# Shaping a Minibinder for a SWIM-Type Domain

How does a small protein cover a surface that mixes aromatic and aliphatic side chains with exposed polar groups? Burying the nonpolar parts is generally favorable, but any polar group that loses its water needs a new partner. Here the surface belongs to a SWIM-type domain-containing protein from a Nitrososphaeria archaeon, and the design is a 76-residue minibinder.

Target sequence: MRMEERLRIKLIVDRNAVKRHIFLPSNIEVWTVVGDECDYLVNEKPLFCTCKDFYYLCLIKKRKRMCYHLKALSLAKRKGKYTTYYFNDEELNLFIKLIFSNLK

Starting binder: MSIELVEAKIMDDDDDPDRKLALFQVEVNKDGKISVIIVKAFKDGDEITFAVALLNNGITEEDVDEALEIARKELQ

Structure prediction before any mutation:
Amino acid sequence: MRMEERLRIKLIVDRNAVKRHIFLPSNIEVWTVVGDECDYLVNEKPLFCTCKDFYYLCLIKKRKRMCYHLKALSLAKRKGKYTTYYFNDEELNLFIKLIFSNLK
Amino acid sequence: MSIELVEAKIMDDDDDPDRKLALFQVEVNKDGKISVIIVKAFKDGDEITFAVALLNNGITEEDVDEALEIARKELQ
């Protein structure tokens, strides 16, 4: 892993940019990483990210297993460095729609 | 049991007009218990590559297969 990427991952975690969103009563979880222009939906099992690097570099070209957003998610979970927000299930569809609509 | 497409966003690839990137929110309802699958699809001509996020427990391989089929139909 490049030193520049390692620093960016650390900054994401140290800035508390990894967010956990829990929707009740279903217990649906949505994890996000706050990016420069938008928020990215991320998930570890199976690996998933809405960023362009994930599909170009991880899925299509297979140059790496994880984008740096997924690496940041993993680090944030190991360190317990994330913020948890609670929502009603009725808010889920708008929440996901906003993530989709704001992607670059 | 029911399965429903709730939201979709289909985008052309900025670098290649023959490519499409899409996101789908699929909901599975089993006796009032809602499960959510997010599908990311990359279409390049006739080929589609998928990734999924399973947002809660109770999602089976059959549920995922049905969600992928919904996504395929939306990209035709």

All structures and binding changes come from a model's predictions rather than from measurement. Each candidate is built on the current lead, initially the starting design. Residues belong to the binder unless marked as the target's.

## L55Y

L55Y probably makes a much worse binder. In the lead, loop residue L55 rests against target I28 and forms a backbone hydrogen bond with target E29. Tyrosine additionally reaches target V30 and I96, but that bond disappears, as does one from K9 to target S101. The extra contact apparently cannot compensate.

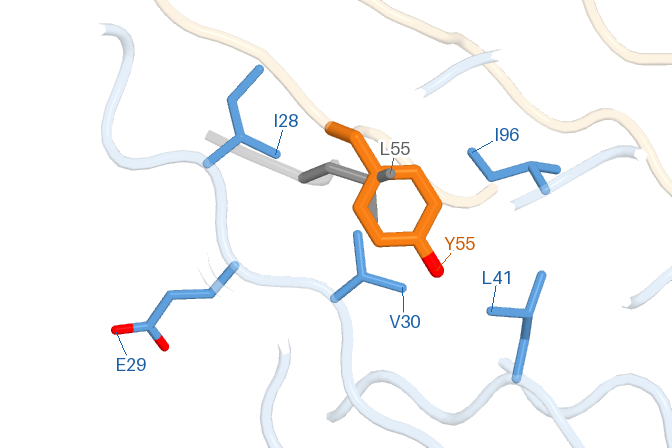
L55Y beside target I28, E29, V30 and I96, with the old side chain gray, the new one orange and target residues blue. Only one of the repeated predictions is pictured each time, with dashes for its possible hydrogen bonds; the text goes by what most predictions agree on, which may be fewer bonds.

## L21Y and A51S

Applied to the lead, L21Y and A51S are predicted to disfavor binding strongly. Position 21, on strand 2, still meets target Y55. On strand 4, serine keeps alanine's contact with target L59 but loses target F48 and F54. A hydroxyl may suit this nonpolar patch poorly, although neither substitution is tested alone.

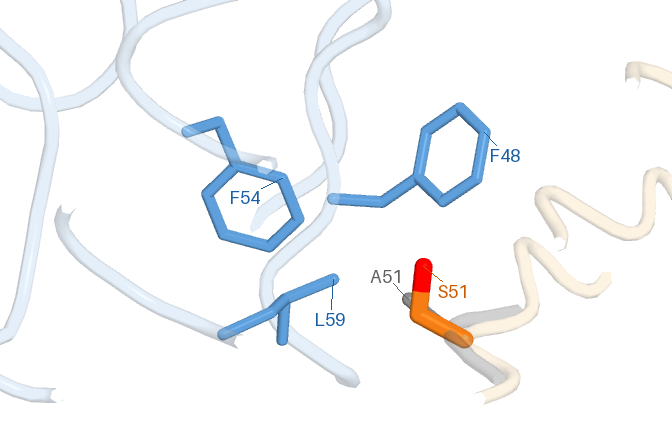
A51S with target F48, F54 and L59.

## D14G

Carrying D14G, the binder is expected to bind much like the lead, which stays unchanged. Neither residue makes a lasting target contact from this loop, which may explain the tolerance.

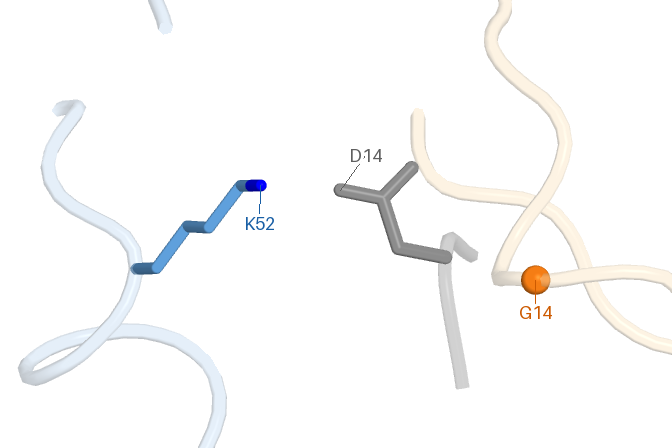
D14G with target K52.

## Q25F and V39E

Per the model, binding after Q25F and V39E moves sharply downward. On strand 2, phenylalanine lies against target N93, I96 and F100 but gives up glutamine's hydrogen bond to target N93. Position 39, on strand 3, has no steady target contact, so a charge there might instead disturb the binder's fold. Either could be responsible.

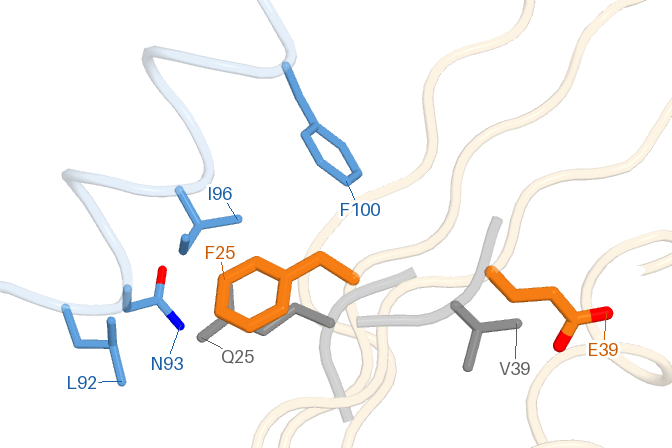
Q25F and V39E with target N93, I96 and F100.

## L23V and F24W

The candidate with L23V and F24W, both on strand 2, has similar predicted affinity and is not adopted. Position 23 keeps target F100 and trades target T50 for L103, so a smaller aliphatic residue seems acceptable in this pairing. Position 24 only grazes target F100, before and after.

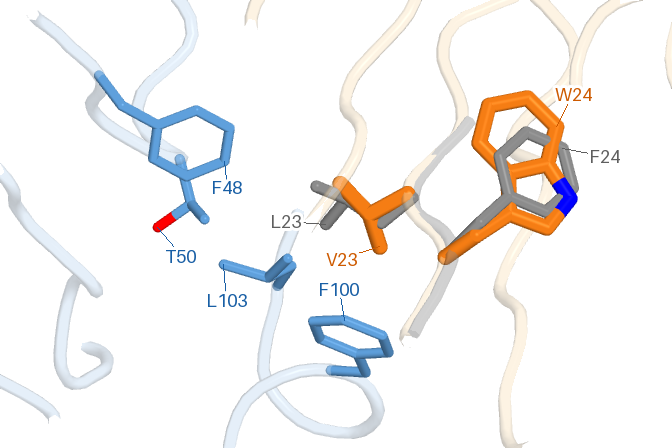
L23V and F24W with target T50, F100 and L103.

## L54R

Grafting L54R onto the lead loosens its predicted grip. Leucine on strand 4 sits against target P46, whereas arginine merely brushes target N43. Losing a nonpolar partner for the proline ring is the likely cost.

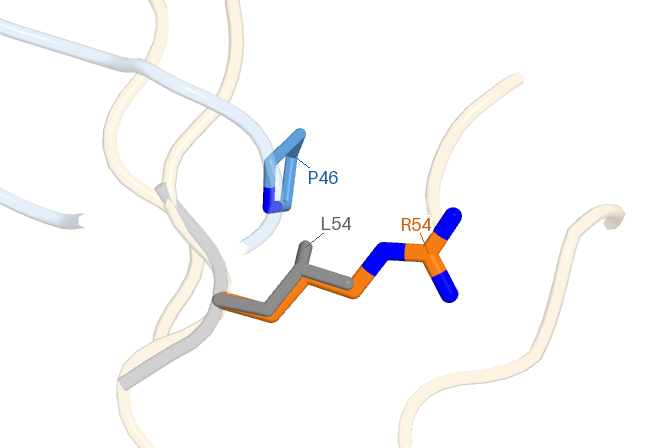
L54R with target P46.

## L23P

L23P is probably a far worse binder. Leucine contacts target T50 and F100, but the proline candidate cannot be placed reliably on the target. Proline lacks a backbone NH and restricts backbone geometry, so it plausibly disrupts strand 2.

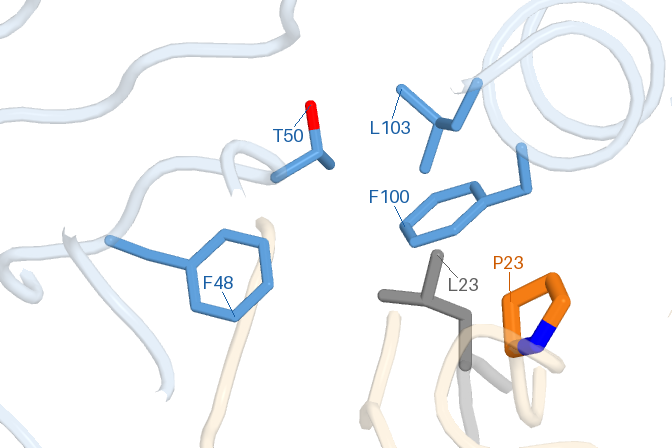
L23P with target F48, T50 and F100.

## E7Q and Q25L

Together, E7Q and Q25L strongly disfavor binding in the model. In the lead, E7 on strand 1 lies against target K97 and F100, while Q25 hydrogen-bonds to target N93. Leucine's side chain cannot make that bond, but the new complex is too uncertain for its contacts to explain the result.

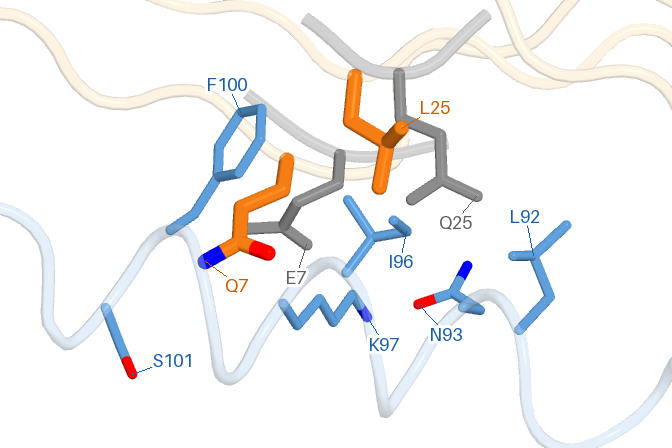
E7Q and Q25L with target N93, I96, K97 and F100.

## V6K

With V6K, the binder is predicted to bind better and becomes the current lead. Valine on strand 1 rests against target N93, which lysine touches only lightly in this comparison. Elsewhere, I38 gains contact with target I96. That added burial may help, but the contacts at position 6 do not explain the gain.

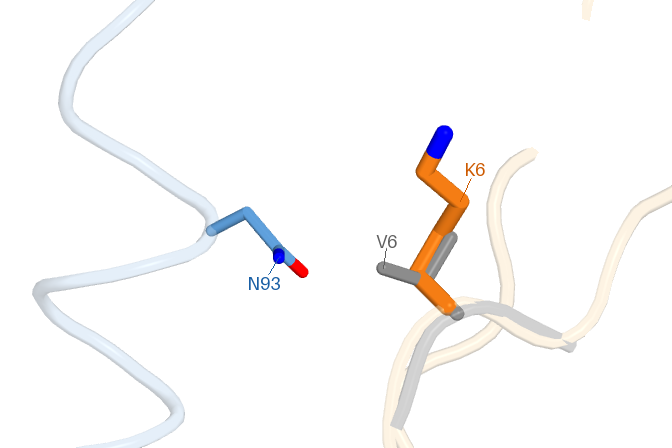
V6K with target N93.

## V39F

Modelled binding after V39F falls far below that of the V6K lead. Valine only skims target F48, and the phenylalanine candidate has no dependable bound arrangement. As with glutamate here, the trouble may lie within the binder's own fold.

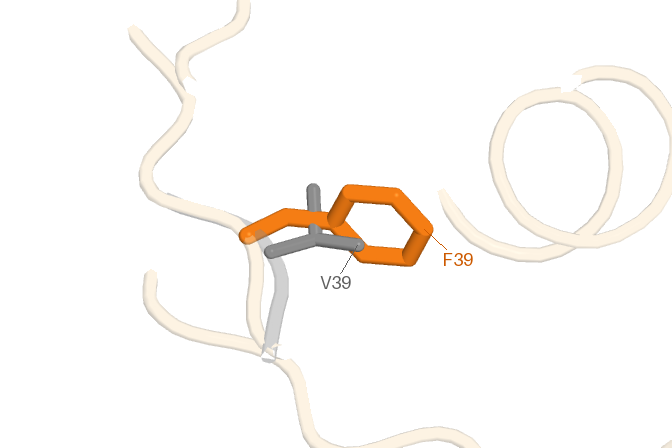
V39F, with no target residue near enough to draw.

## R19Y

R19Y has lower predicted affinity than the lead. Arginine on strand 2 grazes target Y56, while tyrosine finds no steady partner. D13 gains a hydrogen bond to target Y56, but L55 loses both target I28 and its backbone bond to target E29, suggesting an indirect cost.

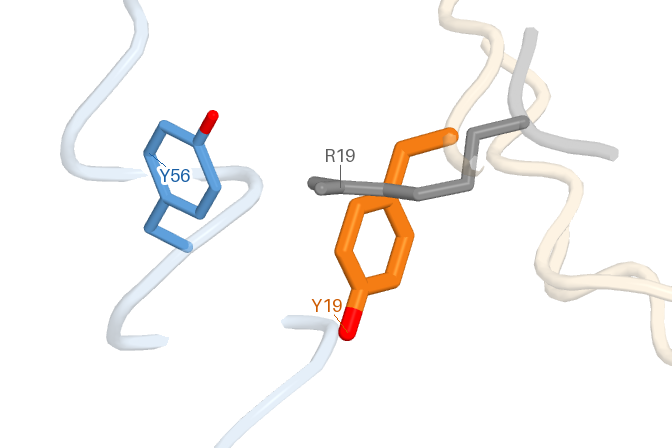
R19Y with target Y56.

## T49M and L55V

Adding T49M and L55V greatly weakens the computed grip. Position 49 on strand 4 still meets target I60, and position 55 still meets target I28, but the backbone bond to target E29 is gone. The parallel with L55Y suggests that leucine positions this loop well, though T49M may also contribute.

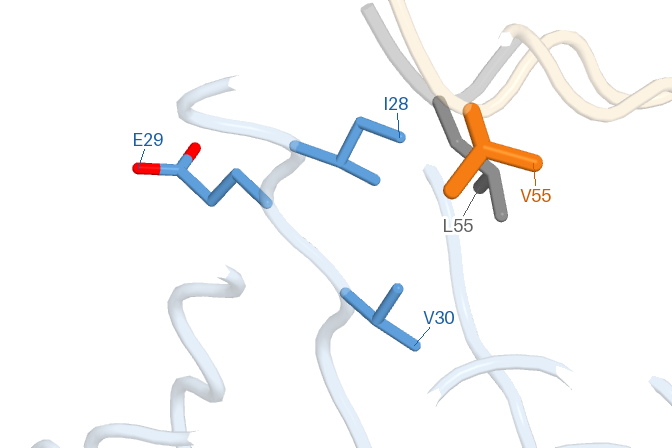
L55V with target I28, E29 and V30.

## L21F and F24M

L21F with F24M is probably a neutral change, and the lead stands. Phenylalanine preserves the contact with target Y55, and methionine remains at the fringe of target F100. Both positions appear to accept other nonpolar side chains.

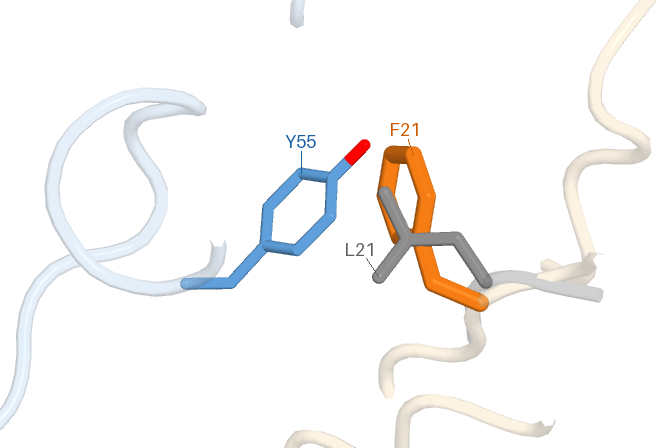
L21F with target Y55.

## I38V

Applied alone to the lead, I38V is predicted to disfavor binding strongly. This strand 3 position still reaches target F48, I96 and F100, yet L55 loses its hold on target I28 and E29. Valine is one carbon smaller and may fill this hydrophobic patch less completely, even with the same neighbors.

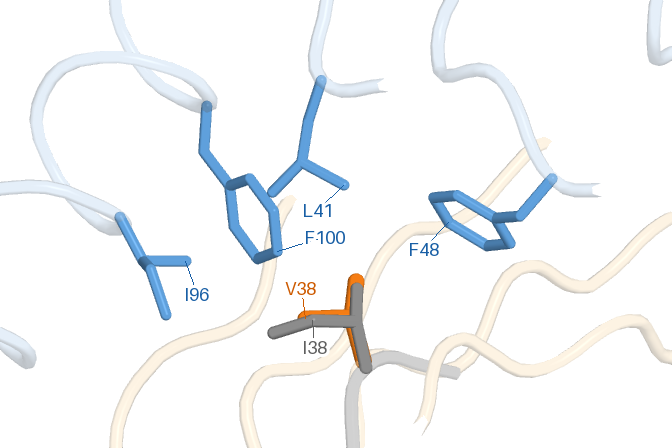
I38V with target L41, F48, I96 and F100.

## I38V and N56Y

Carrying I38V and N56Y, the binder is expected to bind far worse than the lead. Loop position 56 contacts target I28 with either side chain, while V38 keeps target F48 and F100 but loses target I96. The bond to target E29 survives this time, so poorer filling at position 38 is the explanation that better fits both candidates.

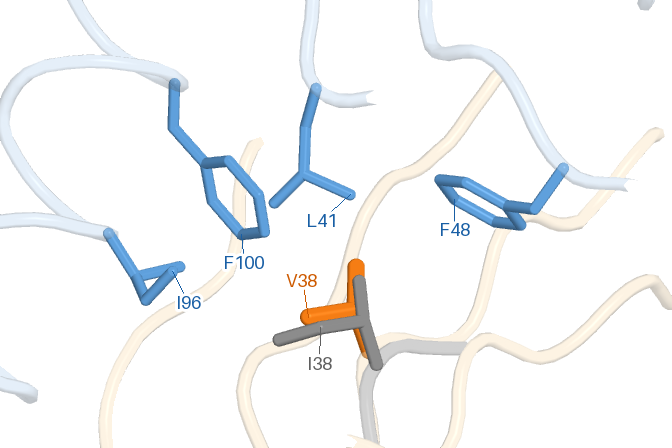
I38V in the paired candidate, with target F48, I96 and F100.

## E7S and K40M

Per the model, binding after E7S and K40M moves sharply upward, and both join V6K in the current lead. Serine keeps contact with target F100 but leaves target K97. On strand 3, K40 lies against target F48, T50 and Y55 and hydrogen-bonds to the backbone of target C49, T50 and C51. Methionine gives up those bonds and settles against target F48 and F54.

Burying a lysine means stripping water from a charge, which even hydrogen bonds may not repay. Methionine avoids that cost and suits aromatic neighbors. This is a plausible explanation, but the credit cannot be divided between the two substitutions.

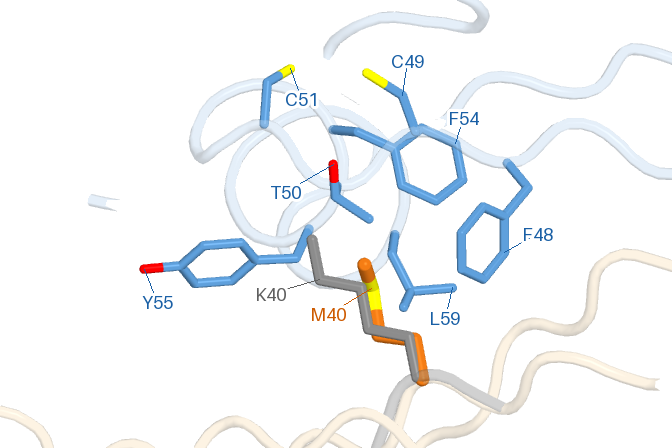
K40M with target F48, C49, T50, C51 and F54.

## E62D

E62D has predicted affinity similar to the lead's and is not kept. Neither acidic side chain makes steady contact with the target from helix 1, consistent with a neutral result.

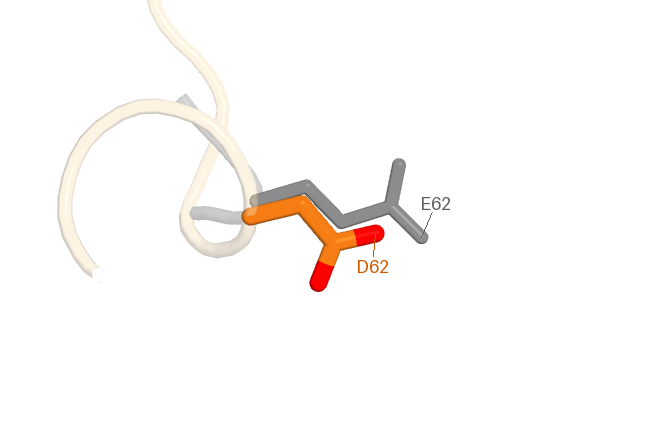
E62D, with no target residue within drawing range.

## The resulting design

The best design carries V6K, E7S and K40M. It is predicted to bind far better than the start, with a confidently modelled interface.

Final binder: MSIELKSAKIMDDDDDPDRKLALFQVEVNKDGKISVIIVMAFKDGDEITFAVALLNNGITEEDVDEALEIARKELQ

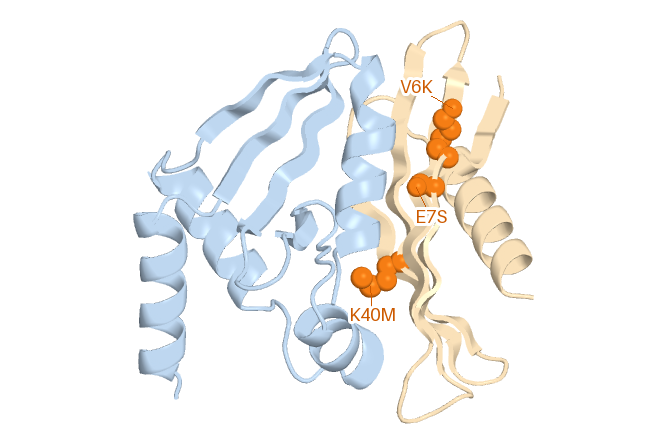
The final complex, with the target pale blue, the binder pale orange and the V6K, E7S and K40M side chains as orange spheres.

## What this target wants from a binder

The predictions favor a largely nonpolar sheet face over target F48, F54, I96 and F100. Its center has isoleucine at 38, an aliphatic residue at 23, a small nonpolar residue at 51 and methionine at 40, the last tested only alongside serine at 7. Toward the edges, they favor lysine at 6, leucine at 54 against target P46, and leucine at 55 with its backbone bonded to target E29. Glutamine at 25 appears worth keeping for its bond to target N93, though it is replaced only in paired candidates.

Positions 14, 21, 24 and 62 tolerate at least some change. The predictions argue against proline at 23, a shorter side chain at 38, arginine at 54, tyrosine at 19, and bulk or possibly charge at 39. Those last two positions hardly meet the target, a reminder that a residue can matter without much direct contact.